# A minibinder for a But2 C-terminal domain protein

A loop tryptophan marks one side of this binding site on the ubiquitin 3 binding protein But2 C-terminal domain-containing protein from Sordariales. Its partner is an 85-residue helical minibinder. None of these binders has been made or assayed; all structures and outcomes are computed.

Target: MNALLPLLLAAATAPFTLAAPAPAPAQLDARTSPSEILPTTIINHDMSFSSPNVCLHPSASEVSIYKTSSGGGRSVMYSFTYPSIPAGAQCWLELTTTGSTNIVPSTGAQVDVFTQWAAGKCDGVATGNNRNVYLGRLNVPKAGTASWKMTGSSYLTGKIPCPKAGTVENLEVVVAGDSGEASFSQGAGAGLRIMYSS

Starting binder: DDDELEILMVHISNLAYLVRQLVPYIMFFVRRRRRARGRDDDDEVDEEELMEMVMEVIMQDPDIQRELKNILRLGKRIIKMIASL

The two are predicted to dock like this:
Amino acid sequence: MNALLPLLLAAATAPFTLAAPAPAPAQLDARTSPSEILPTTIINHDMSFSSPNVCLHPSASEVSIYKTSSGGGRSVMYSFTYPSIPAGAQCWLELTTTGSTNIVPSTGAQVDVFTQWAAGKCDGVATGNNRNVYLGRLNVPKAGTASWKMTGSSYLTGKIPCPKAGTVENLEVVVAGDSGEASFSQGAGAGLRIMYSS
Amino acid sequence: DDDELEILMVHISNLAYLVRQLVPYIMFFVRRRRRARGRDDDDEVDEEELMEMVMEVIMQDPDIQRELKNILRLGKRIIKMIASL
Repeated sequence: MNALLPLLLAAATAPFTLAAPAPAPAQLDARTSPSEILPTTIINHDMSFSSPNVCLHPSASEVSIYKTSSGGGRSVMYSFTYPSIPAGAQCWLELTTTGSTNIVPSTGAQVDVFTQWAAGKCDGVATGNNRNVYLGRLNVPKAGTASWKMTGSSYLTGKIPCPKAGTVENLEVVVAGDSGEASFSQGAGAGLRIMYSS
Repeated sequence: DDDELEILMVHISNLAYLVRQLVPYIMFFVRRRRRARGRDDDDEVDEEELMEMVMEVIMQDPDIQRELKNILRLGKRIIKMIASL
């Protein structure tokens, strides 16, 4: 009986002297780097029907798109699947190039970005174009994050509420104008990605 | 406003691309049906038979039907953009 009273008093006094009320921790805005959503599929599409579509490795590949003045060339089709993302987060597109990228003209290429209402297909003769919403035109540097020259939609060109987990986003990227070329690495920190942050 | 005209030109170019891409795609399947019926690619073409095969290919392929709908939708968008200029 008597031994319990000293122990209770010692426990009660030690924590309370240390716990002079700290001010509530400052509610600092958590400034975190944006997270990235990598594509689940990447498809080279032959715009002249000379070759079938080709699936690239989604985790480590080089995307190479071009257009010739005769109207042929290669575009790239992407599919993304949105993961679970915290409520209130915002999503947007970025295209990042990491040096040694082949860009024609050397001062920078321009590309147009469209949504697609269905995923591209790897098999057979080239699948018909599924372009839906024109998102905008990107200025693609030799190294760095591409900037929007113009936008046809606010969808993923600015920050928007993220779509629900499991939603599939299908996009196509094509050289803008009459001719040009853009080649860039695709993977973590590089190429086309959907970014998100709180 | 400068962006609006350039965006209109993007849509017009995309419409031309959709039409240009769709015809060879349809004709690939038409030629395949003709070969399955014992026809040669360089045989004479009966226009009524060709139109029947084109309609069969279109009616049996949801991707072609979707592309035709997209061409119409894009055409309407272009007309609206021109009217607003």

Binder helix 1 runs past target M150, Y134, F114, R131 and F49, while helix 3 meets the tryptophan, W117. Each mutant is built on, and compared with, the best design so far, called the template. All edits are in the binder.

## P24->A/D63->E/R66->A/L68->A

Introducing these edits leaves predicted affinity about unchanged. On helix 3, E63 gives up a salt bridge to target K121, and A66 no longer reaches target W117. Neither A24 nor A68 holds a target contact. The lost interactions appear dispensable, and the template stays.

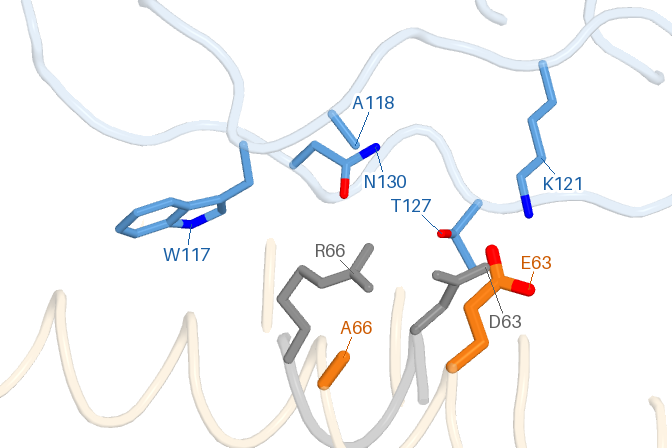
D63->E/R66->A near target W117 and K121, with old side chains gray, new ones orange and target residues blue. Only one of the repeated predictions is pictured each time, with dashes for its possible hydrogen bonds; a bond that most other predictions lack is treated as absent in the text.

## D3->N/R20->E

This mutant is predicted to be a far weaker hit than the template, and cannot be placed reliably. The original helix 1 residues make only glancing contacts, D3 with target M150 and R20 with target S70 and G71. Charge reversal at 20 may matter, but these contacts do not explain the loss.

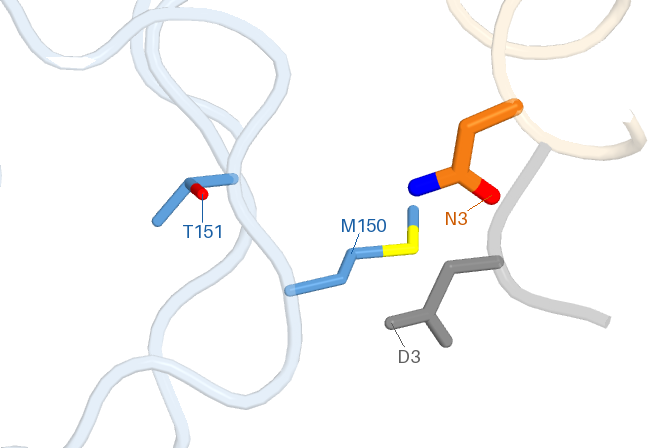
D3->N near target M150 and T151, with the mutant laid onto the template's pose.

## D3->K/Q21->D

Next to the template, this mutant is predicted to bind far worse, with an uncertain pose. Binder Q21 rests against target F49, a poor neighbor for a carboxylate, although the charge reversal at 3 could also be responsible.

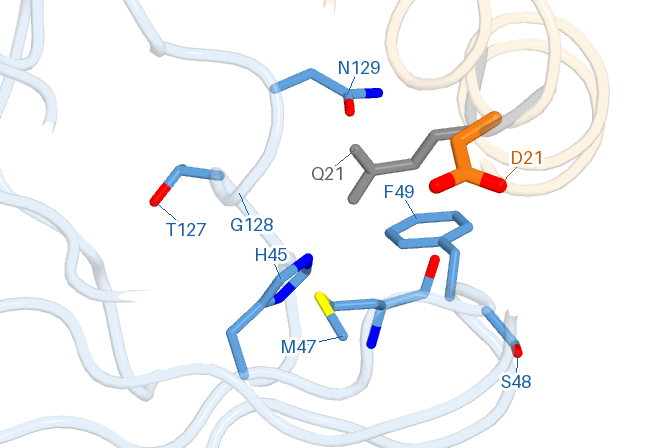
Q21->D near target F49, G128 and N129.

## Y25->I/N70->W

Under these edits, the modelled interface becomes weaker and its geometry unreliable. In the template, Y25 lies against target F49 and N70 against target W117. Tryptophan may be too bulky at 70, but the pair does not separate the effects.

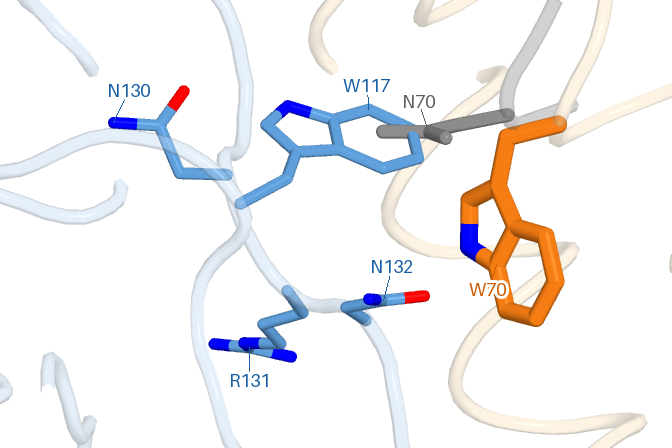
N70->W near target W117, R131 and N132.

## E6->M/F28->Y

Here predicted affinity worsens sharply, and no dependable pose emerges. Methionine cannot form the salt bridges that binder E6 makes with target R137 and K149, a plausible cost. Tyrosine also adds a hydroxyl where F28 touches nonpolar target V125.

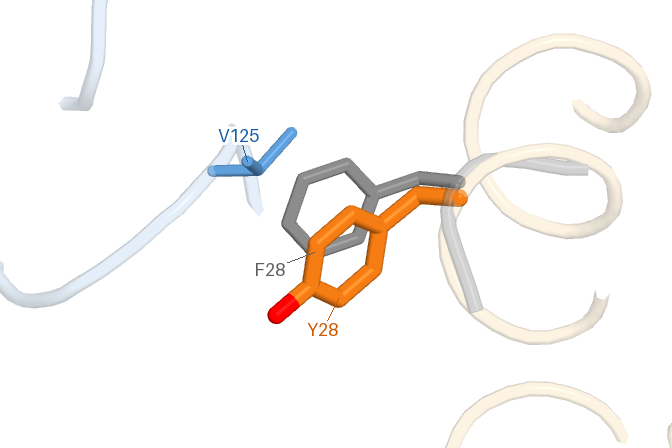
F28->Y beside target V125, with the mutant laid onto the template's pose.

## E6->I/R66->L

Predicted binding by this mutant trails that of the template. I6 keeps contact with target M150 and L66 with target W117, but the salt bridges from position 6 vanish. Losing that acid is the likelier cause.

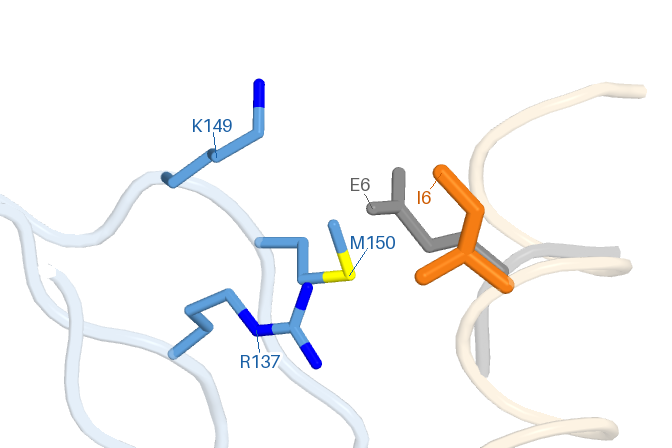
E6->I among target R137, K149 and M150.

## D3->E/Q21->G

Introducing this pair increases predicted affinity, and the mutant becomes the template. The longer E3 settles against target M150, which aspartate only grazed. G21 nearly withdraws from target F49, while binder Y25 gains target G128 and V10 loses target F114. Removing the side chain at 21 may let the helix sit closer, though either edit could supply the gain.

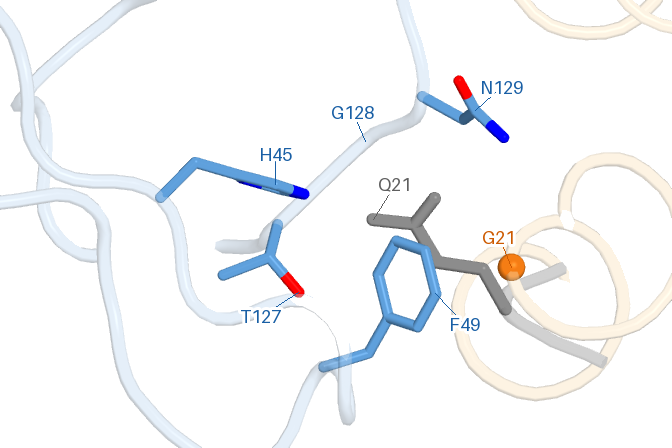
Q21->G near target F49, G128 and N129.

## D1->G/F28->H

This mutant is a comparable hit by prediction, so the template stays. Position 1 has no lasting target contact either way. H28 keeps target V125 but loses A126, suggesting that this edge tolerates a more polar ring.

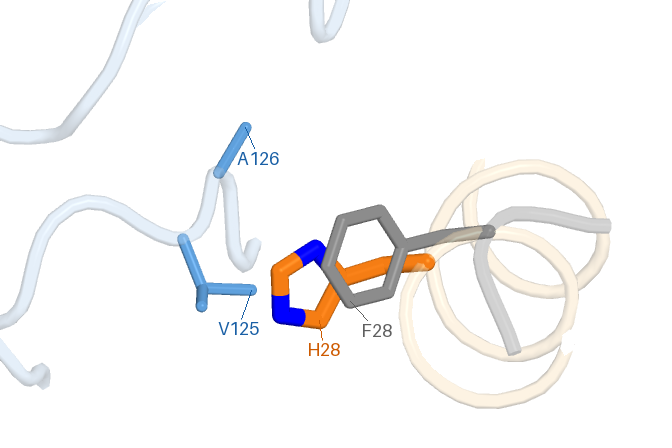
F28->H beside target V125 and A126.

## M9->K/F28->H/Q60->E/E67->M

Next to the template, this mutant is predicted to bind better, and it takes over. On helix 3, M67 trades glutamate's hydrogen bond to the target N129 backbone for nonpolar contact with W117 and G128. Methionine suits an indole face and may drive the gain, since K9, H28 and E60 make no lasting contacts, but it is not tested alone. Elsewhere, binder V10 regains target F114, the L18 backbone hydrogen-bonds to target N129, and E6 loses its bridge to target K149.

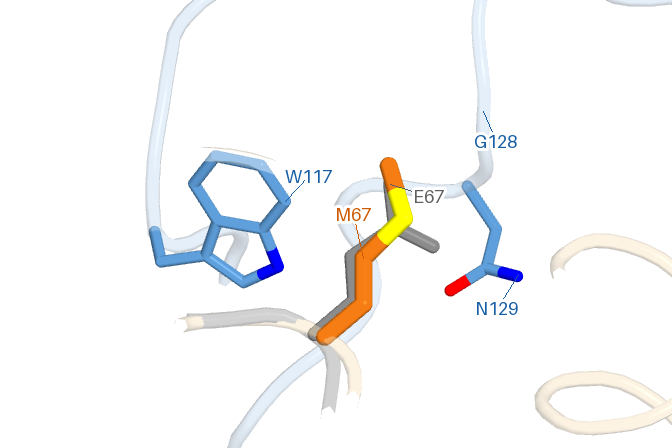
E67->M beside target W117, G128 and N129.

## G21->K/R66->I

Under these edits, the predicted interface becomes much weaker. K21 presses against target F49, and binder R20 loses a hydrogen bond to the target M47 backbone. I66 still touches target W117. As with aspartate, a charged side chain at 21 seems unwelcome, though I66 may contribute.

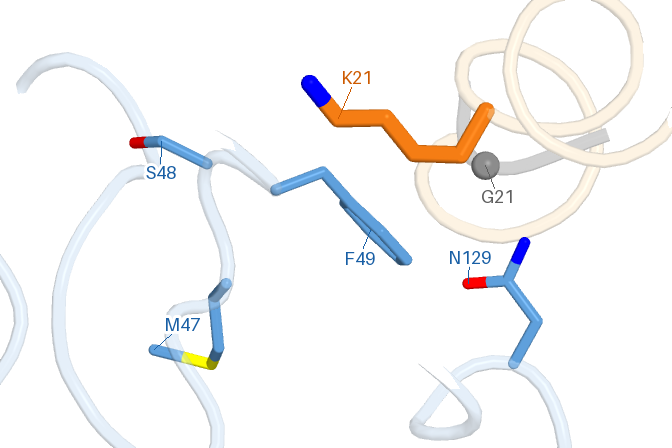
G21->K near target M47, F49 and N129.

## P24->M/Y25->I

With this pair, predicted affinity improves, giving a new template. P24 had no lasting contact, and Y25 lay against target T127 and G128; now M24 and I25 both meet target F49. Nonpolar side chains suit that ring, and replacing proline may also steady helix 1. The result casts suspicion on W70 in the earlier Y25->I mutant, although the templates differ.

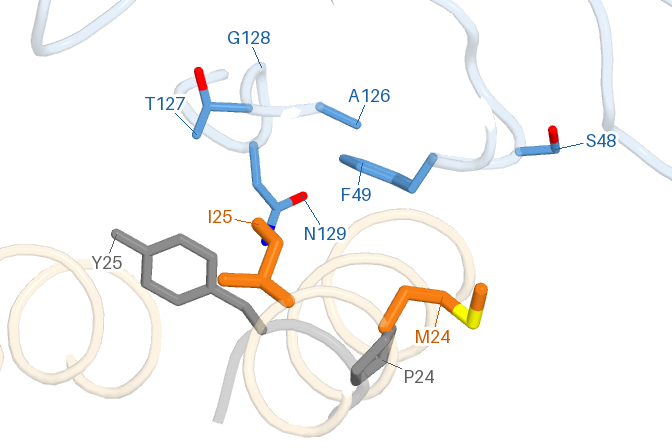
P24->M/Y25->I near target F49, T127 and G128.

## L22->F/R73->Y

Predicted binding by this mutant resembles that of the template, which is retained. F22, like leucine, only brushes target N129, and Y73 loses a faint contact with target N132. Binder I25 gains target A126 without evident benefit.

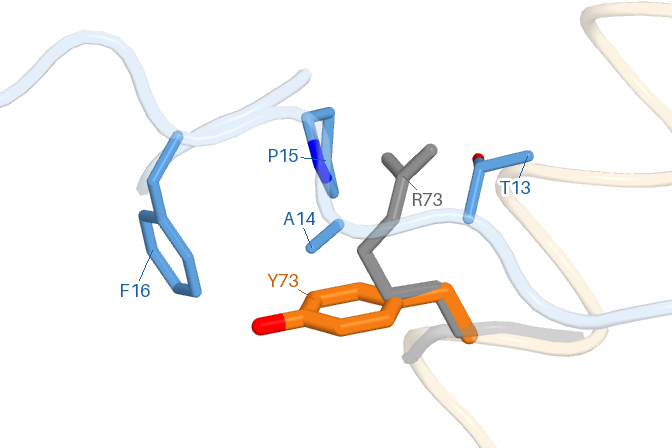
R73->Y with target T13, A14, P15 and F16, the old binder laid onto the new pose.

## I7->N/L18->S/L22->I/R66->N

Introducing these edits decreases predicted affinity. N7 keeps target Y134 but loses M150. S18 preserves the backbone hydrogen bond to target N129 without leucine's packing, I22 remains marginal, and N66 leaves target W117. Binder N14 and N70 also lose their hydrogen bonds to target R131, and I25 loses target F49. Reduced nonpolar contact at 7 and 18 is a plausible cause.

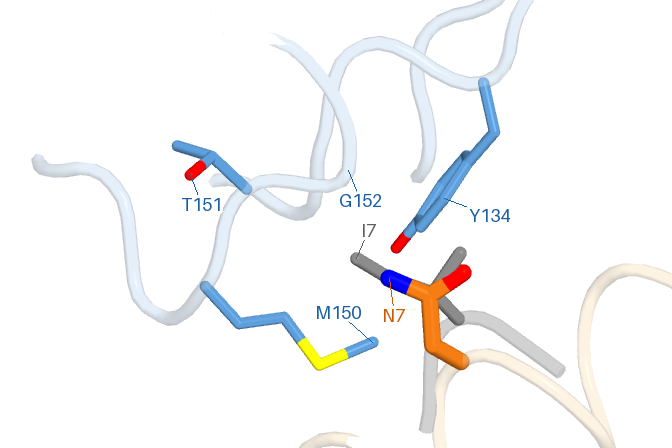
I7->N near target Y134 and M150, the old binder laid onto the new pose.

## R66->A/N70->H

This mutant is predicted to be a comparable hit, leaving the template in place. A66 still touches target W117. H70 exchanges a hydrogen bond to the target R131 backbone for one to N132 and also meets W117. These contacts may offset the loss of binder N14's hydrogen bond to target R131 and M24's contact with target F49.

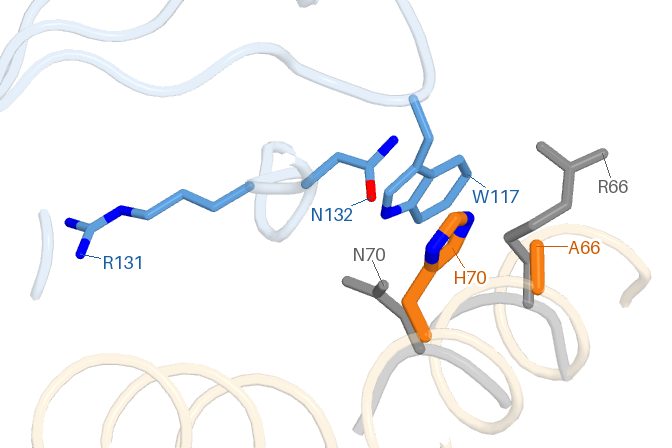
R66->A/N70->H near target W117, R131 and N132.

## I7->E/N14->W/Y17->N/R20->T

Next to the template, this mutant is predicted to bind worse, in a shifted pose. W14 spreads over target F114 and R131 through V133 but lacks asparagine's hydrogen bond. N17 bonds to the target M47 backbone instead of H45, T20 meets target F49, and E7 loses target M150. The hydrogen bonds from binder L18 and N70 also disappear. Bulk at 14 may displace the helix, though no edit is isolated.

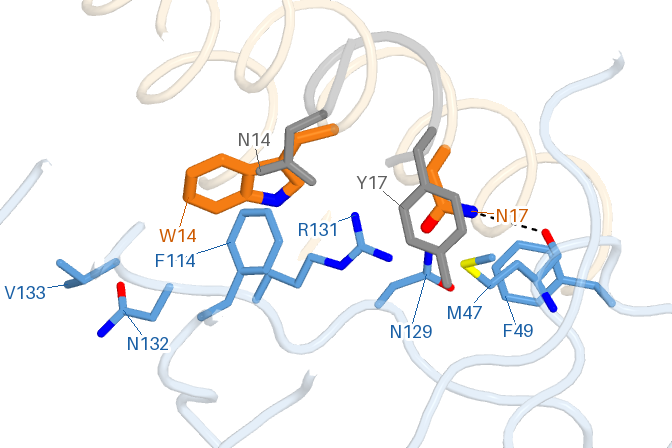
N14->W/Y17->N among target M47, F49, F114 and R131.

## Y17->F/R66->E

Under these edits, the modelled interface is neither stronger nor weaker, and the template stays. F17 loses the hydrogen bond to target H45 but still contacts M47, F49 and R131, so the ring appears to matter more than the hydroxyl. E66 remains against target W117 despite the reversed charge.

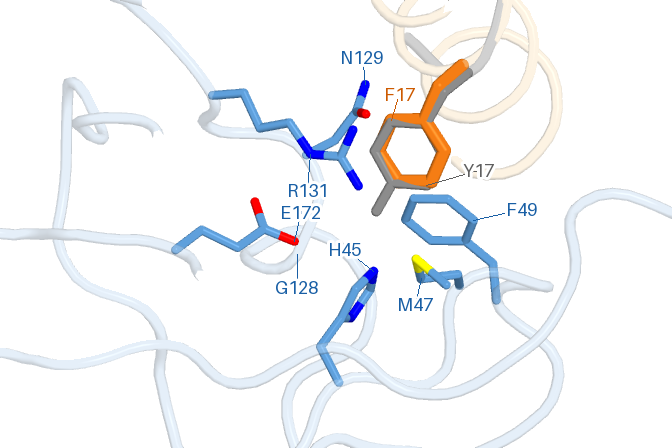
Y17->F among target H45, M47, F49 and R131.

## E6->K/L18->I/I25->M/F29->K

Here predicted affinity worsens greatly. K6 places a positive charge near target K149, where repulsion is likely. M25 moves from target F49 to T127, K29 loses a light touch on target V125, and binder M67 leaves target W117. I18 retains leucine's contacts with target N129, making it a less obvious cause.

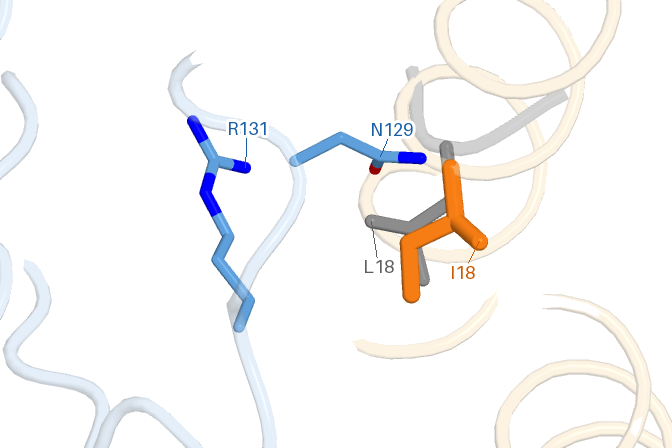
L18->I near target N129 and R131.

## E3->Y/R73->K

Predicted binding by this mutant resembles that of the template, which is kept. Y3 lies against target M150 as glutamate does, suggesting that reach matters more than negative charge here. K73, like arginine, only skims target N132.

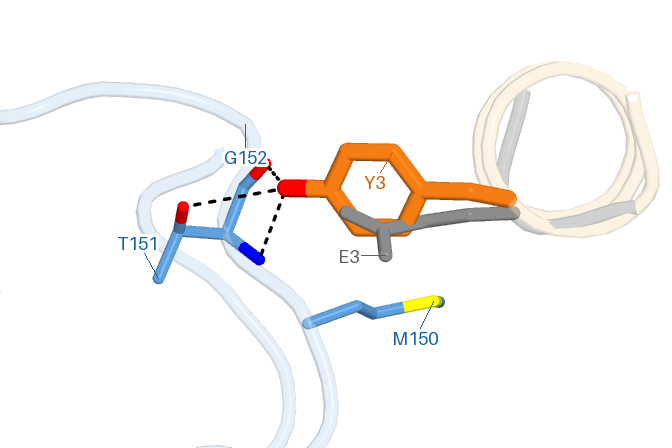
E3->Y near target M150, T151 and G152.

## What the target wants

The best design carries D3->E/M9->K/Q21->G/P24->M/Y25->I/F28->H/Q60->E/E67->M. It is predicted to bind far better than the starting binder, with a confidently modelled interface.

Final binder: DDEELEILKVHISNLAYLVRGLVMIIMHFVRRRRRARGRDDDDEVDEEELMEMVMEVIMEDPDIQRMLKNILRLGKRIIKMIASL

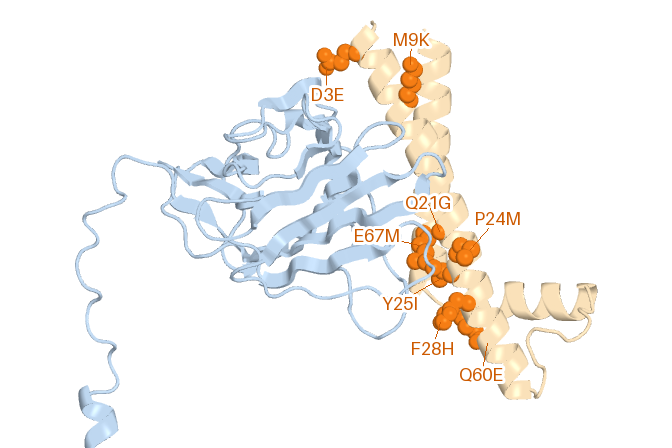
The final complex, with the target pale blue, the binder pale orange and side chains that differ from the start as orange spheres.

Since edits always come in groups, preferences at single positions are inferences. Along helix 1, the predictions favor a long side chain at 3 against target M150, glutamate at 6 near target R137 and K149, and nonpolar I7 and V10 over target Y134, M150 and F114, with binder H11 also on Y134. In the middle, they favor N14 bonding to target R131, an aromatic ring at 17 against target M47 and F49, and leucine at 18 against target N129. Glycine at 21, followed by nonpolar M24 and I25, suits the region around target F49.

On helix 3, they favor methionine at 67 against target W117 and a modest hydrogen-bonding residue, asparagine or histidine, at 70. Position 66 accepts arginine, alanine or glutamate, and 73 is also permissive.

The predictions argue against replacing the acid at 6, putting polar residues at 7 or charge at 21, reversing the charge at 20, and placing tryptophan at 14 or 70.